Minibinder variants against cilia- and flagella-associated protein 20

The target was cilia- and flagella-associated protein 20 from Bos taurus.

Target sequence: MFKNTFQSGFLSILYSIGSKPLQIWDKKVRNGHIKRITDNDIQSLVLEIEGTNVSTTYITCPADPKKTLGIKLPFLVMIIKNLKKYFTFEVQVLDDKNVRRRFRASNYQSTTRVKPFICTMPMRLDDGWNQIQFNLSDFTRRAYGTNYIETLRVQIHANCRIRRVYFSDRLYSEDELPAEFKLYLPVQNKAKQ

Starting binder sequence: QRLRFSEADRREFRSYFREMLRDIRQAIRSFGRLVRSGRATEGDVLLFAEQIDDLFINFREFIRQLILRVAAR

The two are predicted to dock like this:
């Protein structure tokens, strides 16, 4: 999808306030839901993915299973809320040996496991809203001794609320983030008294 | 497309498949002990299911890589 486009700065693949937040995604639901709702903590629309079984309720990008994203930016960033339930997500990358590697992070796994084509790792979420930052170049190099080329697919399962999912060319501090990438919407007339 | 597998290709496949079967059997046995002890948690069930899923993901990619090599010859 993005392979032949110029890529620098930020590349957003999901924004919960957008007119069609799942435009490039497919969704699967079993005994659960995927809905846009108002989150009381941030007073804004978010995408909620909830299900009794994390494996059967998810969104996946690109929507077409025969297509790939082709995103070269090495940092995957997700703004998600901990629902105090099991949660997992996956990212599939291509390395410089032309091998597809899958990274899966979950909050119900205690140790990292590295297999030839999948690396699974624990992920701890704080209460409330989290910014999860994934250096895909670093993980590919450390897990497999190979160089990251591009991201092929992102898949996000129950249970979470999502504000935004994006890629970036580096990690940005909170002060460096554009307003639309921050967790809370900016107050346009932020007057000091 | 017609693929011609060498004796070395077939030996590599059989070796991988045998190892995968061993890993499946070990995962089933380990999970079975947890269930029989009455101490299996919801997380343990999910991890077992993911273990099995991972083994098949690895097998599919192994097959993909083998096919690419054979097709390139």
């Amino acid at each position: 999808m993005f392979k032949n486009t110029f890529q620098s700065g930020f590349l957003s693949i999901l924004y919960s306030i957008g007119s069609k937040p799942l435009q490039i995604w497919d969704k699967k639901v079993r005994n659960g839901h995927i809905k846009r709702i108002t989150d009381n903590d941030i007073q804004s629309l978010v995408l909620e993915i909830e299900g009794t079984n994390v494996s059967t309720t998810y969104i996946t990008c690109p929507a077409d299973p025969k297509k790939t994203l082709g995103i070269k930016l090495p940092f995957l960033v997700m703004i998600i809320k901990n629902l105090k339930k099991y949660f997992t997500f996956e990212v599939q990358v291509l390395d410089d040996k032309n091998v597809r590697r899958r990274f899966r992070a979950s909050n119900y796994q205690s140790t990292t496991r590295v297999k030839p084509f999948i690396c699974t790792m624990p992920m701890r979420l704080d209460d409330g809203w989290n910014q999860i930052q994934f250096n895909l170049s670093d993980f590919t190099r450390r897990a497999y001794g190979t160089n990251y080329i591009e991201t092929l697919r992102v898949q996000i399962h129950a249970n979470c609320r999502i504000r935004r999912v994006y890629f970036s060319d580096r990690l940005y501090s909170e002060d460096e983030l554009p307003a639309e990438f921050k967790l809370y919407l900016p107050v346009q007339n932020k007057a000091k008294q | 497309q017609r693929l011609r597998f060498s004796e070395a290709d077939r030996r590599e496949f059989r070796s991988y498949f045998r190892e995968m079967l061993r890993d499946i059997r070990q995962a089933i046995r380990s999970f079975g002990r947890l269930v029989r002890s009455g101490r299996a948690t919801e997380g343990d069930v999910l991890l077992f299911a993911e273990q099995i899923d991972d083994l098949f993901i690895n097998f599919r990619e192994f097959i993909r890589q083998l096919i690419l090599r054979v097709a390139a010859r």

All structures and binding outcomes described here were predicted by computation, and none was measured.

The first variant carried Gln51Trp, in the binder's second helix, and recognition of the target was predicted to deteriorate. Neither it nor the starting design could be placed reliably on the target, so no contacts explained the difference. The starting design remained the running best.

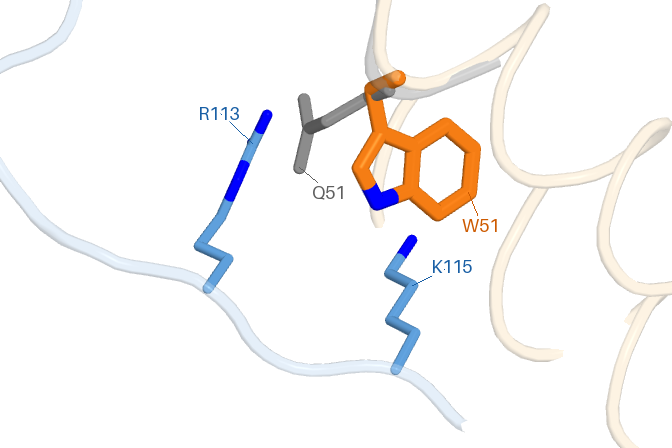
Gln51Trp with target Arg113 and Lys115, showing the old side chain in gray, the new one in orange and target residues in blue. Each close-up shows one of several predicted models, with close polar atoms joined by dashes; the description keeps to bonds found in a majority of the models.

For Gly43Trp, Asn58Tyr and Arg64Trp together, the computed binding call was a loss. With three new aromatic side chains along the second helix, the binder still had no dependable placement, and none of the mutations could be blamed individually. All were dropped.

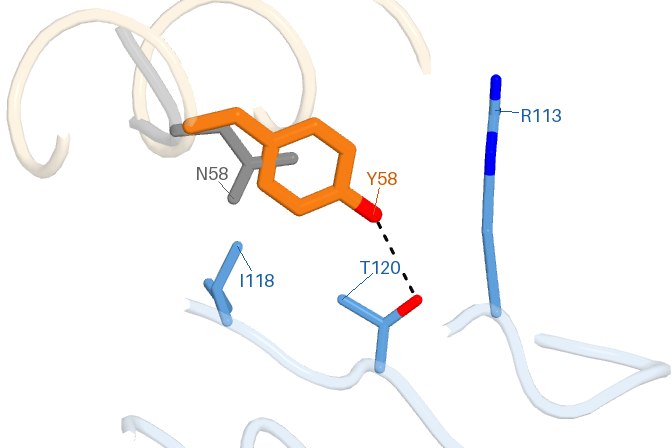
Asn58Tyr with target Arg113, Ile118 and Thr120, the old binder overlaid on the new pose.

The Ile57Gln variant, also in the second helix, was predicted to bind more strongly than the running best. The binder now took a defined position, with Gln57 lying against target Arg102 and hydrogen bonding to it. An amide can accept a hydrogen bond from arginine, as isoleucine's side chain cannot, which may have helped settle this particular sequence. The mutation was kept.

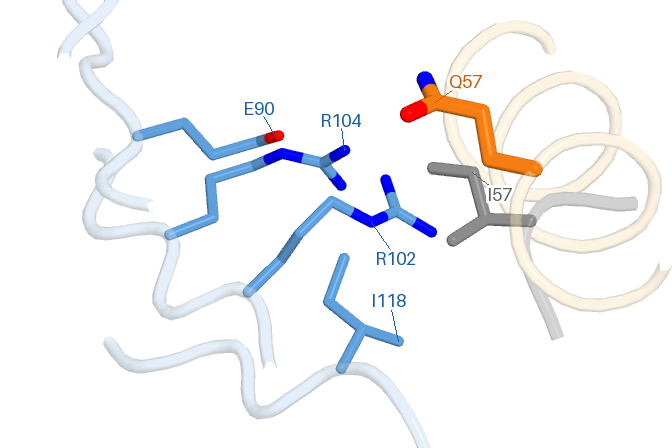
Ile57Gln with target Glu90, Arg102, Arg104 and Ile118.

Glu61Tyr was made one turn further along, and the predicted outcome was an improvement. Like the glutamate, the tyrosine touched target Arg100 and Phe117 and hydrogen bonded to the Arg100 backbone. Elsewhere, binder Asp23 gained a salt bridge to target Lys115, while binder Arg64 lost both its bond to the backbone of target Asn98 and its contact with the similarly charged Arg100. The benefit may have come from these shifts more than from the ring itself. Tyr61 was carried forward.

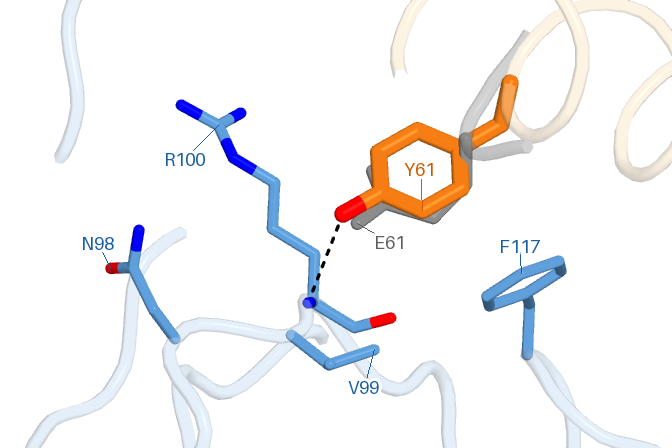
Glu61Tyr with target Asn98, Val99, Arg100 and Phe117.

With Tyr16Trp in the first helix and Gly43Met in the second, the modelled interface bound far worse. Binder Tyr16 had rested on target Phe117, and the Gly43 backbone had hydrogen bonded to target Tyr86. The variant no longer docked convincingly. Either larger side chain might have crowded the interface, and neither was kept.

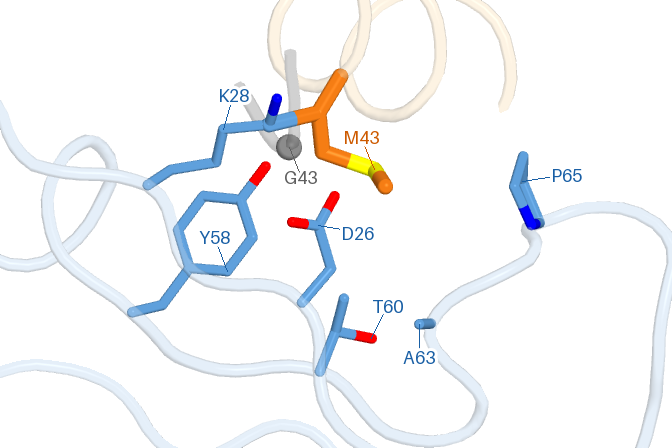
Gly43Met with target Asp26, Lys28, Tyr58 and Thr60, the old binder overlaid on the new pose.

When Gly43Ile and Leu47Glu were made, predicted recognition deteriorated sharply, and the binder's position again became uncertain. Isoleucine may have obstructed the backbone's approach to target Tyr86, or glutamate may have been a poor substitute for the leucine lying against target Gln109. Both were discarded.

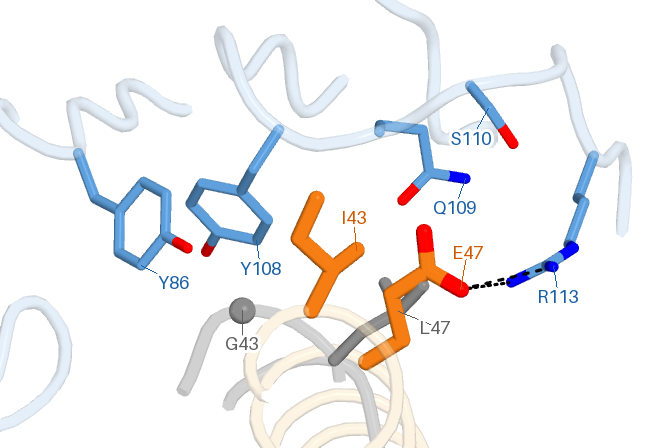
Leu47Glu and Gly43Ile with target Tyr86, Tyr108, Gln109 and Arg113.

The computed call for Glu50Asp, Gln51Glu and Tyr61Glu was a large gain. The shorter Asp50 kept its contact and hydrogen bond with target Tyr108, and touched target Arg104 without the former salt bridge. Position 51 lost steady contact with target Arg113. The restored Glu61 made the same contacts as the tyrosine, and binder Arg64 again bonded to target Asn98.

These contacts did not readily explain so large a gain, especially as the bridge from binder Asp23 to target Lys115 disappeared. Two added negative charges plausibly suited this arginine-rich surface, but no single mutation could be credited. All three entered the running best.

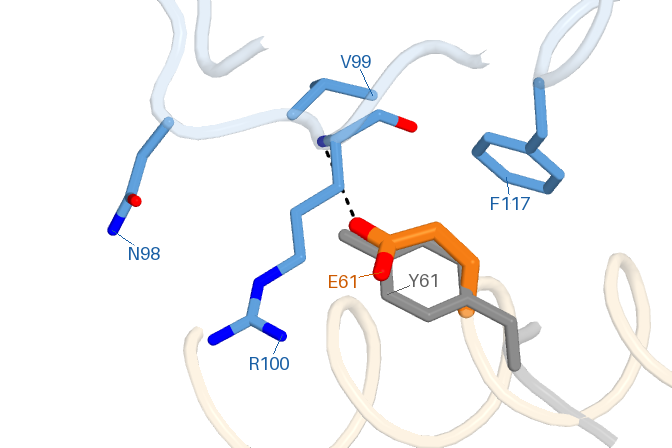
Tyr61Glu with target Asn98, Val99, Arg100 and Phe117.

Phe56Glu, Glu61Gln and Leu68Glu were introduced in the second helix, and the expected result was a decline in binding. Gln61 still bonded to the backbone of target Arg100 and touched target Phe117, but no longer packed against the arginine. Position 68 lost a glancing contact with target Asn98. Position 56 had no lasting target contact in either form, though replacing hydrophobic residues with charges could have unsettled the binder's own fold. The set was rejected.

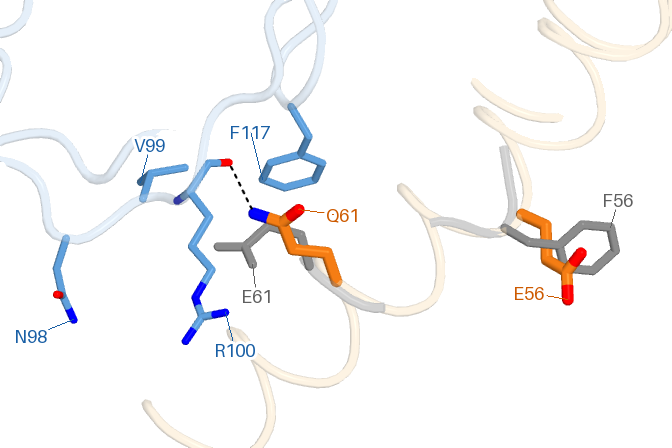
Glu61Gln and Phe56Glu with target Asn98, Arg100 and Phe117.

The variant with Gln26Arg and Glu61Gln was predicted to be a far weaker binder than the running best. Position 26, in the first helix, did not engage the target before or after. Gln61 again gave up packing against target Arg100, and binder Asp50 stopped packing against target Tyr108. Both mutations made the binder more positive, a likely handicap against a basic surface. Neither was retained, and Gln61, though never tested alone, had now appeared in two losses.

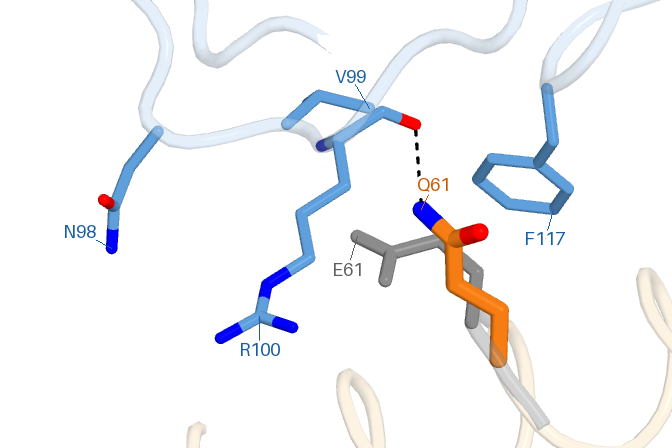
Glu61Gln with target Asn98, Val99, Arg100 and Phe117.

For Leu47Phe, Gln57Trp and Arg64Gln, the modelled interface bound far worse. Phe47 kept target Gln109 as a partner but exchanged Tyr108 for Arg113, and Trp57 spread from target Arg102 onto Phe117 and Ile118. Gln64 escaped the repulsion from target Arg100 but forfeited the hydrogen bonds to Asn98, while binder Asp54 lost a salt bridge to target Arg102. The wider reach of the rings apparently did not offset what was lost, and the running best stood.

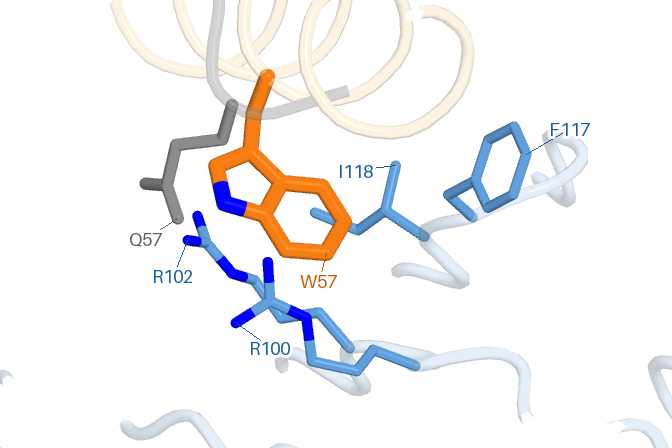
Gln57Trp with target Arg100, Arg102, Phe117 and Ile118.

With Leu55Ala and Gln57Ile, recognition was predicted to improve. Ala55 just grazed target Lys115, where leucine had made no steady contact, and Ile57 lay against target Ile118 as well as Arg102. Binder Asp23 and Glu51 gained salt bridges to target Lys115 and Arg113, respectively. Since glutamine had earlier beaten isoleucine at 57, either the preference depended on the surrounding sequence or Ala55 supplied the benefit. Both mutations were kept.

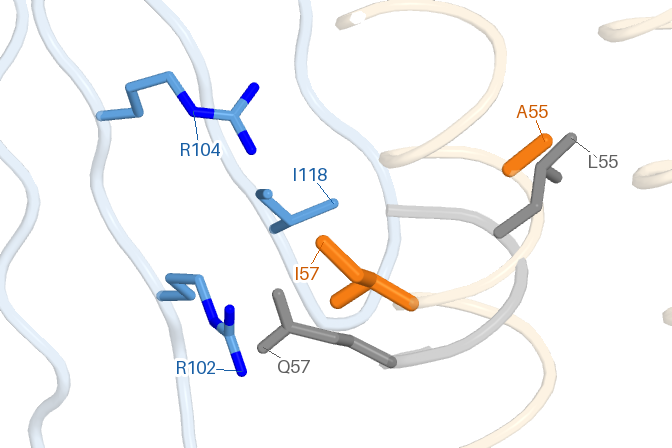
Gln57Ile and Leu55Ala with target Arg102, Arg104 and Ile118.

The computed call for Leu47Ile and Gln65Val was a slight gain. Position 47 shifted from target Gln109 to Tyr108, and Val65, late in the second helix, met target Phe117 as the glutamine had. Both placed branched hydrocarbon against an aromatic residue, a plausible source of the small advantage. Binder Asp50 and Asp53 also gained salt bridges to target Arg104, while Glu51 lost its bridge to target Arg113. The pair joined the running best.

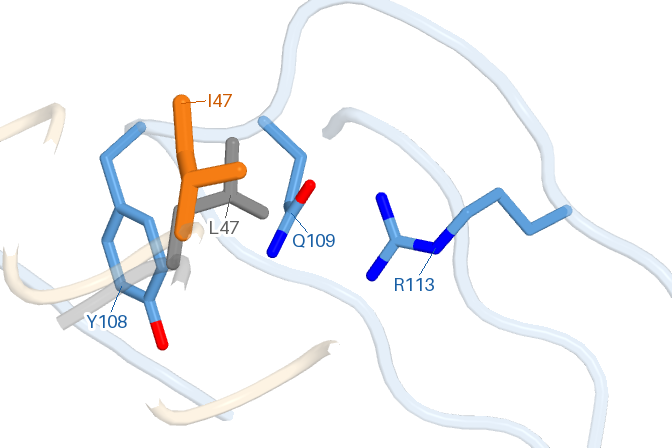
Leu47Ile with target Tyr108, Gln109 and Arg113.

Glu51Gln and Ile57Tyr were made next, with essentially no change in predicted binding. Either residue at 51 only brushed target Arg113. Tyr57 retained the contacts with target Arg102 and Ile118, reached Phe117 and hydrogen bonded to Gln92. Those additions may have been cancelled by the loss of the bridges from binder Asp50 and Asp53 to target Arg104. The variant was not adopted.

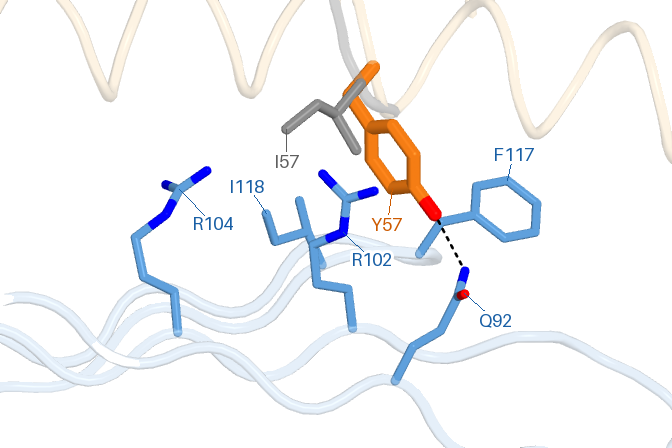
Ile57Tyr with target Gln92, Arg102, Arg104, Phe117 and Ile118.

For Asp53Ala, the modelled interface bound about as well as before. Alanine removed this second-helix position's salt bridge to target Arg104, and binder Asp50 lost its bridge too. Binder Glu19 and Glu51 paired with target Lys115 and Arg113, respectively, suggesting that other acids could compensate. Asp53 stayed.

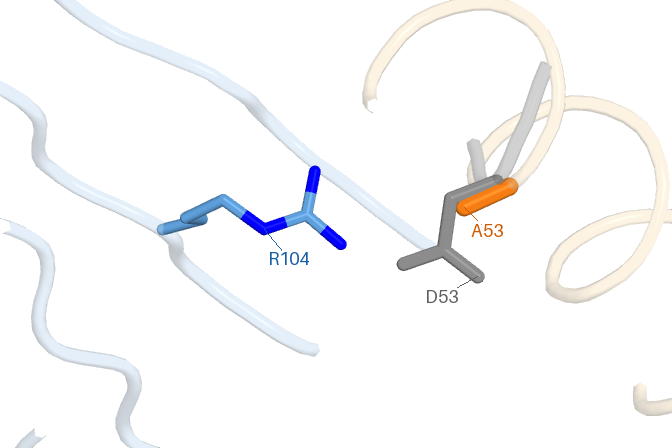
Asp53Ala with target Arg104.

The best design overall carried Leu47Ile, Glu50Asp, Gln51Glu, Leu55Ala and Gln65Val, with positions 57 and 61 back at their starting residues. It had a confidently modelled interface and was predicted to bind far better than the start.

Final binder sequence: QRLRFSEADRREFRSYFREMLRDIRQAIRSFGRLVRSGRATEGDVLIFADEIDDAFINFREFIRVLILRVAAR

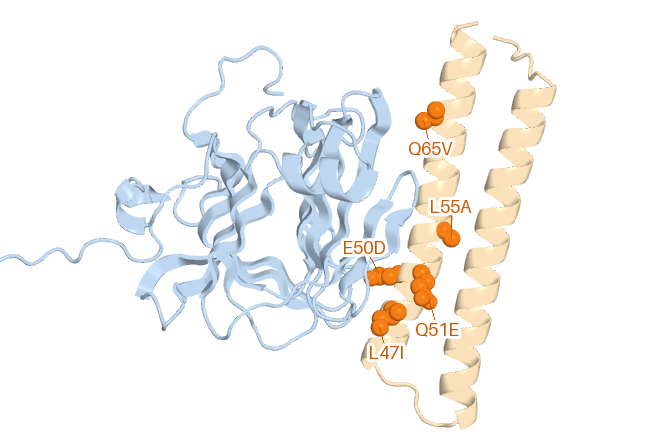
The final complex, with the target pale blue, the binder pale orange and side chains that differ from the start as orange spheres.

The predictions favored an acidic second helix facing the target's basic strands. In the final design, binder Asp50 and Asp53 paired with target Arg104, Asp54 with target Arg104 and Arg113, and Glu61 with target Arg100, while Asp23 reached target Lys115 from the first helix. The acids seemed to matter collectively, since Asp53 alone was dispensable. Packing flanked them on both sides. Binder Leu46 and Ile47 supplied aliphatic side chains to the target's Tyr86 and Tyr108 patch, binder Ile57 met target Arg102 and Ile118, and binder Tyr16, Phe62 and Val65 gathered around target Phe117, whose backbone bonded to binder Asn58.

The predictions also favored keeping glycine at binder position 43, a branched aliphatic residue at 47 and glutamate at 61, whereas 57 accommodated isoleucine, glutamine or tyrosine in different settings. They weighed against bulk at 43, a charge or ring at 47, glutamine at 61 and added positive charge, although each of these cautions rested on variants with more than one mutation.